# Side-chain swaps in a minibinder against a putative 3-methyladenine DNA glycosylase

The target was a putative 3-methyladenine DNA glycosylase.

Target sequence: MNNEILPRNFYERPTLVVAGELLGKILKFSNFSGVITEVEAYIGMDDPACHAARGYTDRTSVMFGIPGFSYVYFIYGMYYCLNIVTETEGFPAAVLIRGLKLIEPLKANLSGPGILCKRLNITREHNKLDLTISHEFCVYESHINLDYVCTPRIGISKGKEKFWRFKIF

Starting minibinder sequence: MTVDDVIVKILMVVQRIENEGPNVKKESIEELERLLKILKEKAEEMVKNGKSIRKVLKIVDIIFSPRKKLKKYGEKVKEEIKKLQ

Here is the predicted structure of the unmutated complex.
Amino acid sequence: MNNEILPRNFYERPTLVVAGELLGKILKFSNFSGVITEVEAYIGMDDPACHAARGYTDRTSVMFGIPGFSYVYFIYGMYYCLNIVTETEGFPAAVLIRGLKLIEPLKANLSGPGILCKRLNITREHNKLDLTISHEFCVYESHINLDYVCTPRIGISKGKEKFWRFKIF
Amino acid sequence: MTVDDVIVKILMVVQRIENEGPNVKKESIEELERLLKILKEKAEEMVKNGKSIRKVLKIVDIIFSPRKKLKKYGEKVKEEIKKLQ
Repeated sequence: MNNEILPRNFYERPTLVVAGELLGKILKFSNFSGVITEVEAYIGMDDPACHAARGYTDRTSVMFGIPGFSYVYFIYGMYYCLNIVTETEGFPAAVLIRGLKLIEPLKANLSGPGILCKRLNITREHNKLDLTISHEFCVYESHINLDYVCTPRIGISKGKEKFWRFKIF
Repeated sequence: MTVDDVIVKILMVVQRIENEGPNVKKESIEELERLLKILKEKAEEMVKNGKSIRKVLKIVDIIFSPRKKLKKYGEKVKEEIKKLQ
């Protein structure tokens, strides 16, 4: 069976649906591949925890763009975070990748968005890349459905009533 | 419980039903039916408050259309919600 890259129309769907369906999919970056085990949803300008809540800026412009593109940013002076843009162009939304169970090159549980980006060497040069066209940076289709829980998002001050963190337990 | 919370719970249950394969548990179907009733109630509240239910109908279609075993549940709740307008 050949690995199939998730197409753009997968990401051009409501962010909560995309988030739940990304769990169990295979993130591929260079020689790394891993099962996505934890994500968070950030949806629209009305979501106070979403970067786009502050409006359209150079940093947030990718969130308003074509779904299926990466959004990678550096935060707290400490680490990178990988997001994947969702919904139709013009509506700012994304899914943050918070956890991976690495399969290749070595098995590992990566818990935390900074930890996974550091291990995979995902940096700002991987911002605004199309995840639907290259086997070097993409998400592969998988028919693995995993049980998960929804909780409040981590590290935010507003929007804690939203259970938009999806985690394999 | 918000409409978004219900939608996520519905997604979780339909994914669980897929995992159960040919041996779908009665409890999973009962939970799906319960959540769909709650979704209809939330849609009723949205209409009373002058809010559009178009996004809800779209999300139901996206969740259920690829899941042929559950098609009748998606169609039924869509019809019930459409009648609220």

All structures and binding effects described here were predicted by computation, and none was measured in a laboratory.

## The surface around target residues P14, V17 and E21

Trial 1 made the swap L11->P in the binder's first helix, and predicted affinity fell. The leucine had rested against V17 and G20 in a helix of the target, whereas the proline variant could not be placed on the target with confidence. Glycine has no side chain, so it leaves room on a helix surface for a nonpolar partner. Proline probably covered that spot poorly, and because it lacks a backbone NH, it may also have distorted the binder's helix.

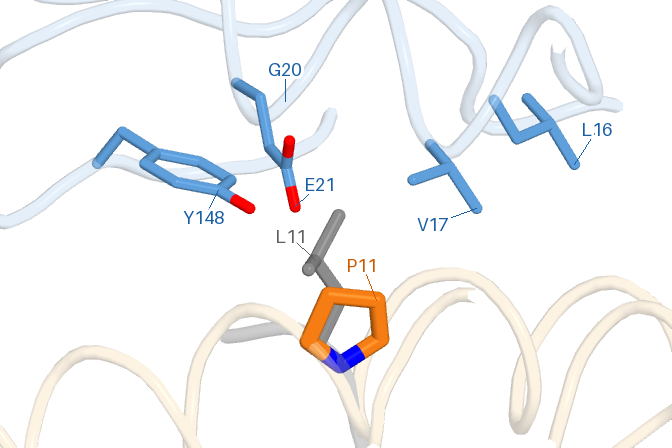
The L11->P variant laid onto the earlier pose, with the old side chain in gray, the new one in orange, and target residues including V17 and G20 in blue. These views use one predicted model apiece and draw its polar contacts as dashes; some don't hold up in repeat predictions, and the text doesn't count them.

In trial 2, the swap R67->I in a binder loop left the design less likely to bind, by the model. The arginine had formed a salt bridge with the target's E21. Isoleucine is short and uncharged and cannot pair with a carboxylate, which may explain why no reliable binding arrangement emerged.

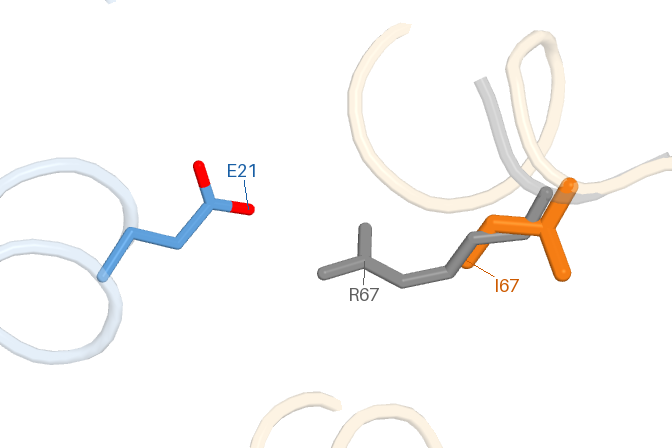
The R67->I variant overlaid on the earlier pose beside target residue E21.

Trial 3 introduced Q15->W in the first helix and lowered predicted affinity. The glutamine had hydrogen-bonded to the target's Y148 and the backbone of G20 while lying against N145. Its slender amide can both donate and accept hydrogen bonds, whereas the bulky ring of tryptophan offers only a donor. Lost bonds and crowding were both plausible causes, although the variant's position was too uncertain to tell them apart.

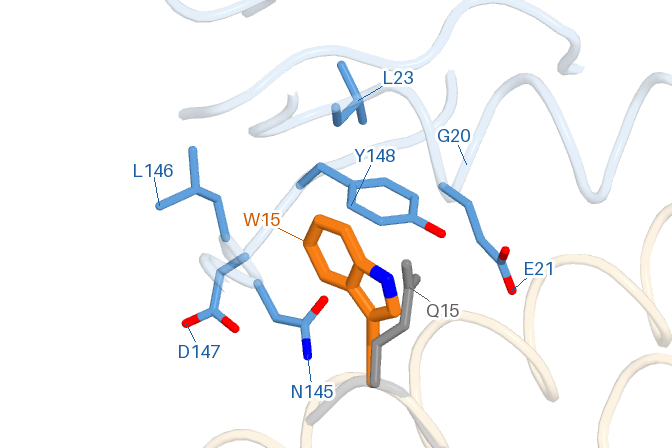
The Q15->W variant superimposed on the earlier pose, near target residues G20, N145 and Y148.

With I59->W in the binder's third helix, trial 4 also saw predicted affinity fall. The isoleucine had touched the ring of P14 in a target loop, and with tryptophan there the model found no convincing complex. A proline ring offers only a small nonpolar surface, and the much larger side chain may not have fitted beside it.

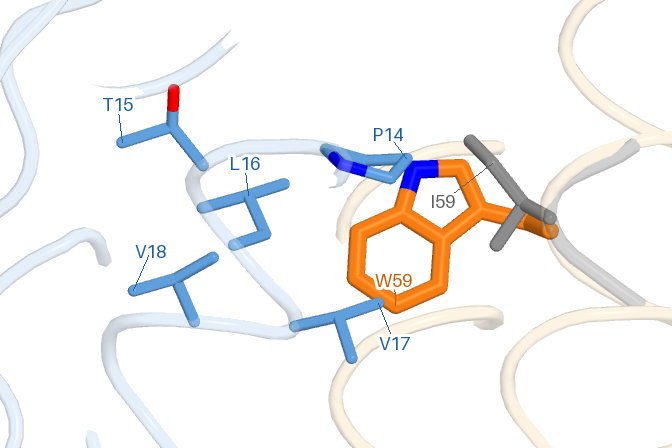
The I59->W variant laid onto the earlier pose, with target residues P14 through V18.

Trial 5 returned to the first helix with L11->W, and the model rated this variant less likely to bind. The leucine's fit against target residues V17 and G20 gave way to an uncertain placement of the whole binder. Tryptophan is hydrophobic and far more compatible with a helix than proline, so the two swaps together suggested that leucine's size and shape mattered as well.

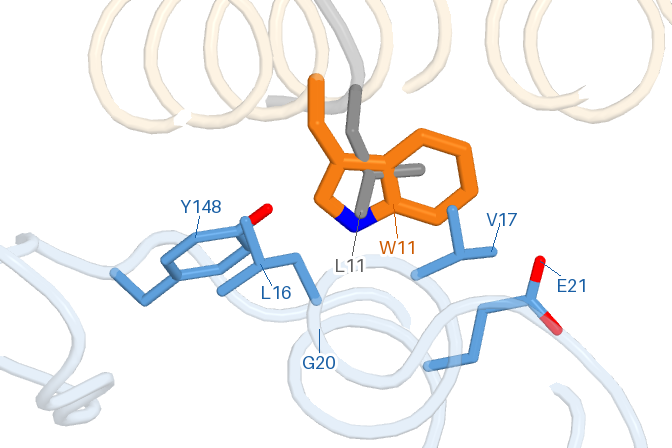
The swap L11->W among target residues L16, V17, G20, E21 and Y148.

Trial 6 placed R67->N in the binder loop, and predicted affinity dropped. No dependable complex was obtained. Asparagine is polar, but it has neither the charge nor the reach that arginine brought to the target's E21. Since polar and nonpolar replacements both fared worse, the salt bridge was probably the useful feature.

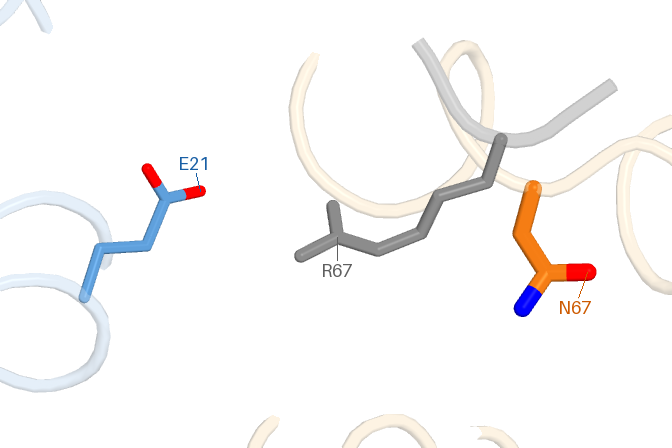
The swap R67->N next to target residue E21.

In trial 7, I62->W in the third helix made binding less likely, by the model. The isoleucine had lain against the target's R13 and P14, and the variant had no well-defined position. As at binder position 59, a large ring may have crowded this target loop. The starting sequence remained the best design so far.

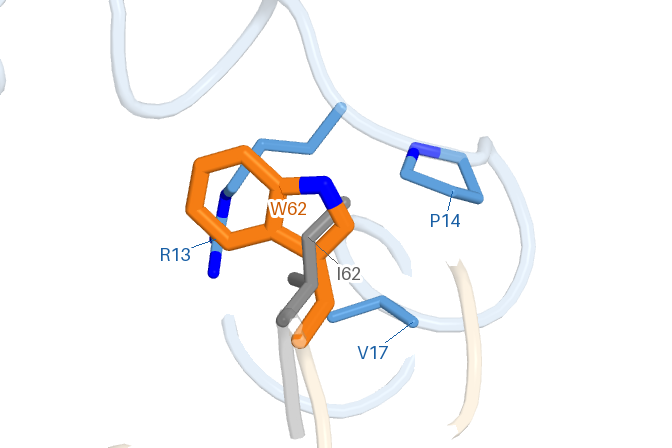
The swap I62->W with target residues R13, P14 and V17.

## The target's N145 loop and P14 patch

Trial 8 made the swap N19->R in the first helix, and predicted affinity rose sharply. The asparagine had reached only the target's N145, touching it and hydrogen-bonding to its backbone. Arginine also hydrogen-bonded to N145, but it extended along L146 and D147 and formed a salt bridge with D147. Its length and positive charge apparently suited a loop that carried an acidic residue beyond asparagine's reach.

Other contacts shifted too. The binder's D4 met the target's W164, its M12 met C150, and its Q15 gained a backbone hydrogen bond with N145, while its E18 lost a hydrogen bond to that same target residue. R19 was carried forward in the new best design so far.

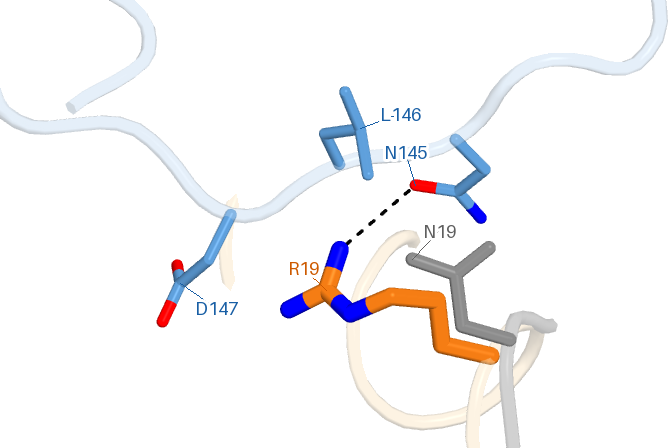
The swap N19->R alongside target residues N145, L146 and D147.

Trial 9 added I59->V in the third helix and produced another large rise in predicted affinity. Valine, one carbon smaller than isoleucine, still sat against the target's P14. The binder's I62 gained contact with the target's R13, while the recent contacts of binder D4 and M12 with target W164 and C150 disappeared. A smaller side chain may have let the third helix settle more comfortably, in keeping with the result for tryptophan, but the contacts did not account for the size of the gain. V59 joined R19 in the best design so far.

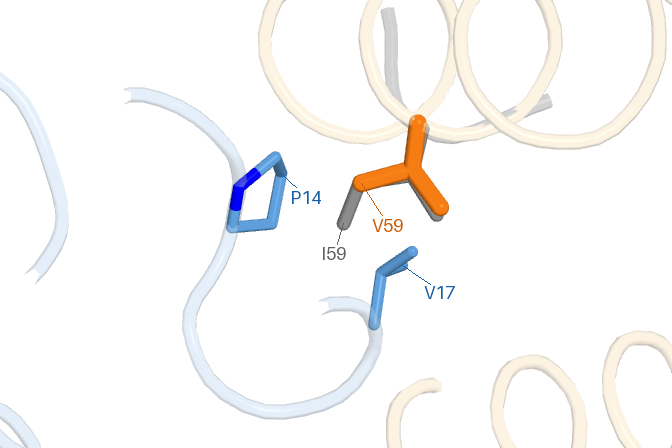
The swap I59->V beside target residues P14 and V17.

## The binding face of the first helix

In trial 10, Q15->R made the binder far less likely to bind, by the model, than the best design so far. Arginine kept the backbone hydrogen bond with the target's N145 and still leaned on Y148. However, it gave up glutamine's hydrogen bonds to Y148 and the G20 backbone, bonding to the backbone of target L23 instead. New contacts from binder V8 to target C150 and from binder L11 to target E21 did not make up the difference. Taken with the tryptophan result, this suggested that glutamine had the length and bonding geometry to link G20 and Y148, and that larger side chains did not.

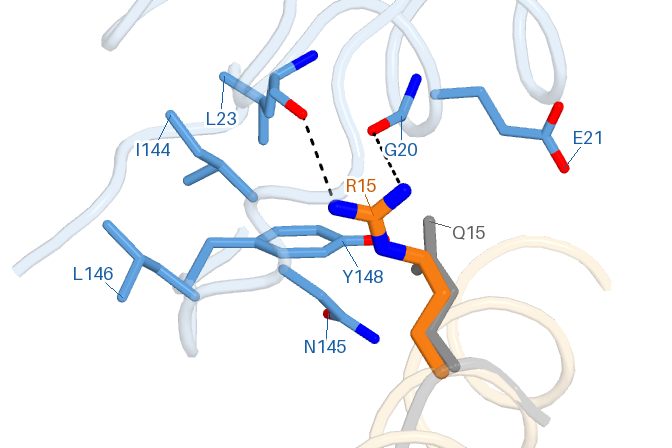
The swap Q15->R amid target residues including G20, L23, N145 and Y148.

Trial 11 tested D4->E near the start of the first helix, and predicted affinity fell. Both side chains lay against the target's L16 and both carried a negative charge, so the contacts offered no explanation. Even the addition of a single methylene group could matter to the model, and D4 was retained.

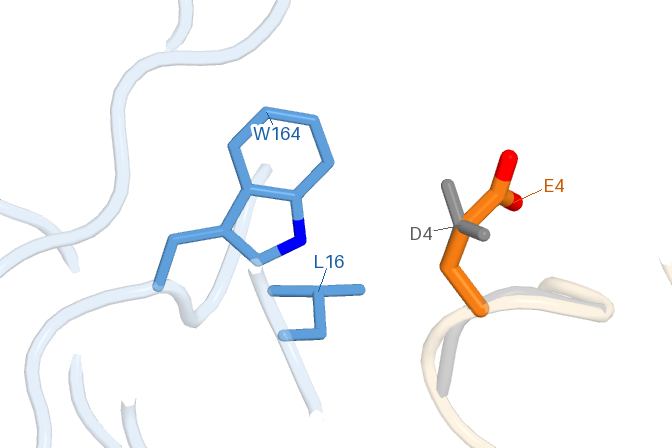
The swap D4->E with target residues L16 and W164.

## The third helix opposite target residues R13 and V17

Trial 12 introduced I62->S, and predicted affinity rose. Where isoleucine had touched the target's R13 and P14, serine touched R13 and V17, and the binder's L11 gained contact with the target's E21. Giving up a hydrophobic side chain at an interface is often costly, but here the reduced bulk may have allowed a closer fit. No hydrogen bond from the serine appeared in this complex, which made size the likelier explanation. The best design so far now carried R19, V59 and S62.

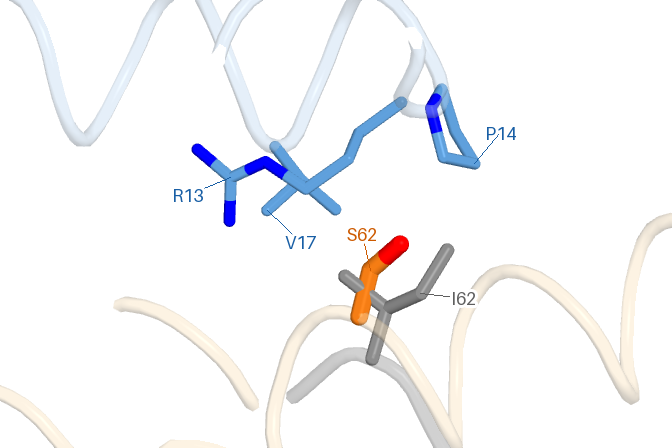
The swap I62->S facing target residues R13, P14 and V17.

Trial 13 changed the same position with S62->M, and predicted affinity fell steeply. Methionine stayed against the target's R13 but did not engage V17, and the contact between binder L11 and target E21 was lost. Serine had outranked both isoleucine and methionine, and tryptophan had earlier ranked below isoleucine. All of these results were consistent with limited room at this position, even for a flexible side chain.

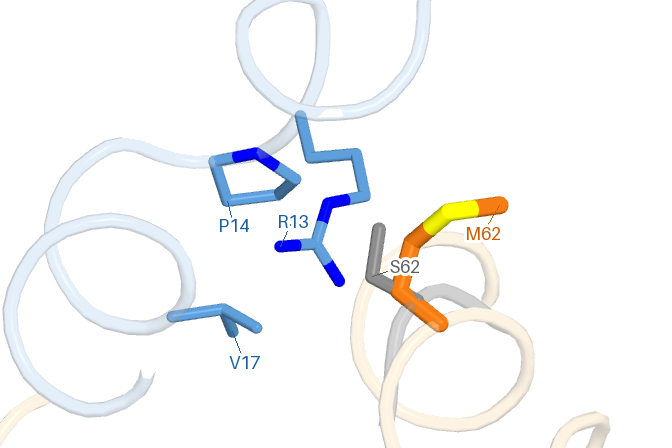
The swap S62->M near target residues R13, P14 and V17.

## The target loop from N145 to D147

In trial 14, R19->K in the first helix gave a design that was less likely to bind, by the model. Lysine preserved the salt bridge with the target's D147 and still touched N145, but it lost the hydrogen bond to N145 and no longer lay along L146 and D147. Elsewhere, binder S62 gained a hydrogen bond to target R13, and binder L11 parted from target E21. Positive charge thus seemed to supply only part of arginine's benefit. Its broad, flat guanidinium group can engage neighboring residues together more readily than lysine's compact amino group can.

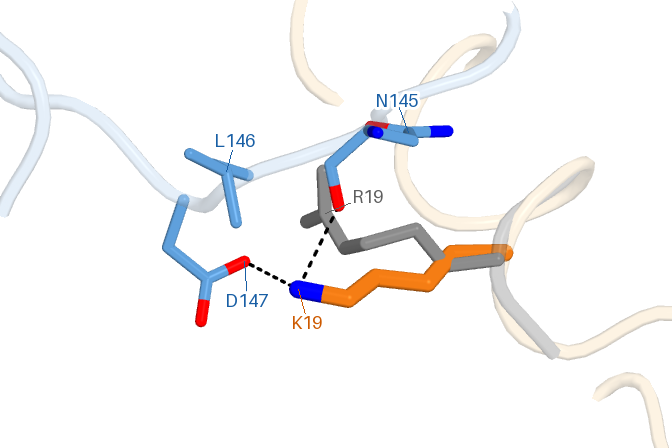
The swap R19->K beside target residues N145, L146 and D147.

Trial 15 made the swap R19->T, and the fall in predicted affinity was large. Threonine touched and hydrogen-bonded to the target's N145 but reached neither L146 nor D147, and the binder's Q15 lost its backbone hydrogen bond with N145. The variants at position 19 now formed a coherent series. The short, neutral asparagine and threonine ranked far below arginine, while lysine, which kept the salt bridge, gave up less. Reaching D147 with a positive charge probably mattered most, and R19 stayed.

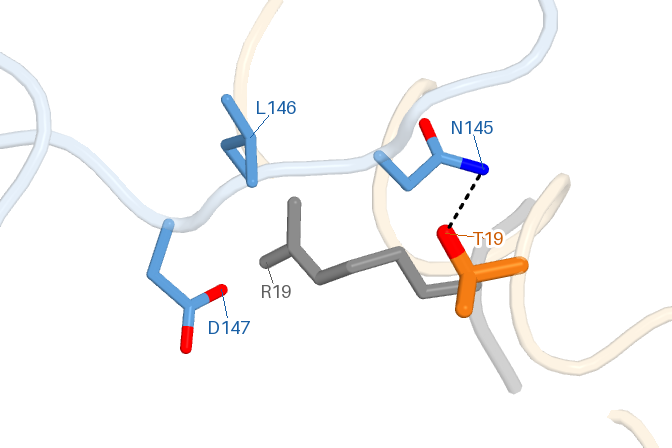
The swap R19->T with the target loop residues N145 through D147.

## The third helix beside target residue P14

Trial 16 reversed a charge with K58->E, and predicted affinity was essentially unchanged. The lysine had rested against the target's P14, which glutamate only grazed. Meanwhile, binder K55 formed a salt bridge with target E87, and binder S62 hydrogen-bonded to target R13. These gains may have offset the reduced contact, or position 58 may simply have contributed little. The swap was not carried forward.

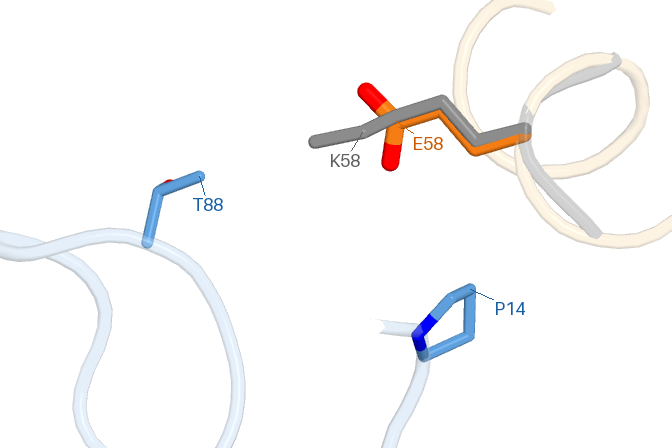
The swap K58->E with target residues P14 and T88.

In trial 17, V59->T left the design about as likely to bind as before, by the model. Valine had sat against the target's P14, whereas threonine made only glancing contact with P14 and V17. The salt bridge between binder K55 and target E87 appeared here too. Threonine has nearly the shape of valine, with a hydroxyl in place of a methyl group, so compactness seemed to count for more than strictly nonpolar character. V59 was kept.

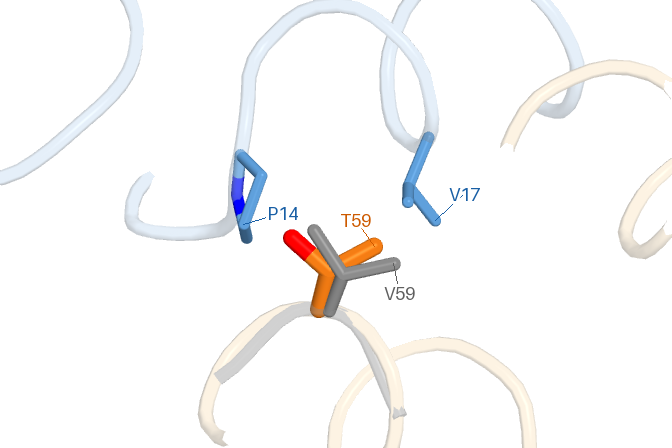
The swap V59->T next to target residues P14 and V17.

## The interface as a whole

The best design overall came from trial 12 and combined N19->R, I59->V and I62->S. Its predicted affinity was far higher than that of the starting design, and its interface was modelled with confidence.

Final minibinder sequence: MTVDDVIVKILMVVQRIEREGPNVKKESIEELERLLKILKEKAEEMVKNGKSIRKVLKVVDSIFSPRKKLKKYGEKVKEEIKKLQ

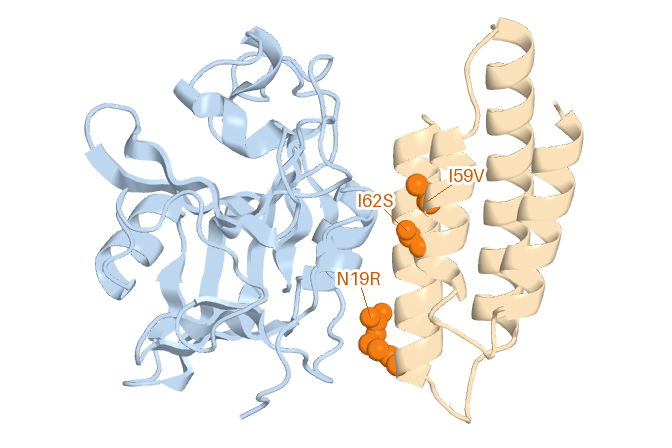
The whole final complex, with the target in pale blue, the binder in pale orange, and the side chains from N19->R, I59->V and I62->S as orange spheres.

The predictions favored a binder that covered the target's nonpolar surface with side chains of moderate size. Binder L11 lay against target V17, G20 and E21, and neither proline nor tryptophan served as well there. Binder V8 met target L16 and F166, binder M12 met Y148, and binder I63 met V17, although these positions were never varied. At binder position 4, which touched target L16 and W164 in the final model, aspartate was preferred to glutamate.

Around that surface, the model favored closely matched polar partners. Glutamine at binder position 15 linked the target's G20 backbone to Y148, arginine at 19 ran along the N145 loop to D147, and arginine at 67 paired with E21. Larger side chains at 15 and short, neutral ones at 19 or 67 lowered predicted affinity, and even lysine was an incomplete substitute at 19.

Opposite the target's R13, P14 and V17, the predictions favored small side chains on the binder's third helix: valine or threonine at 59 and serine at 62, with either lysine or glutamate tolerated at 58. The main feature to avoid there, by the model, was bulk at positions 59 and 62.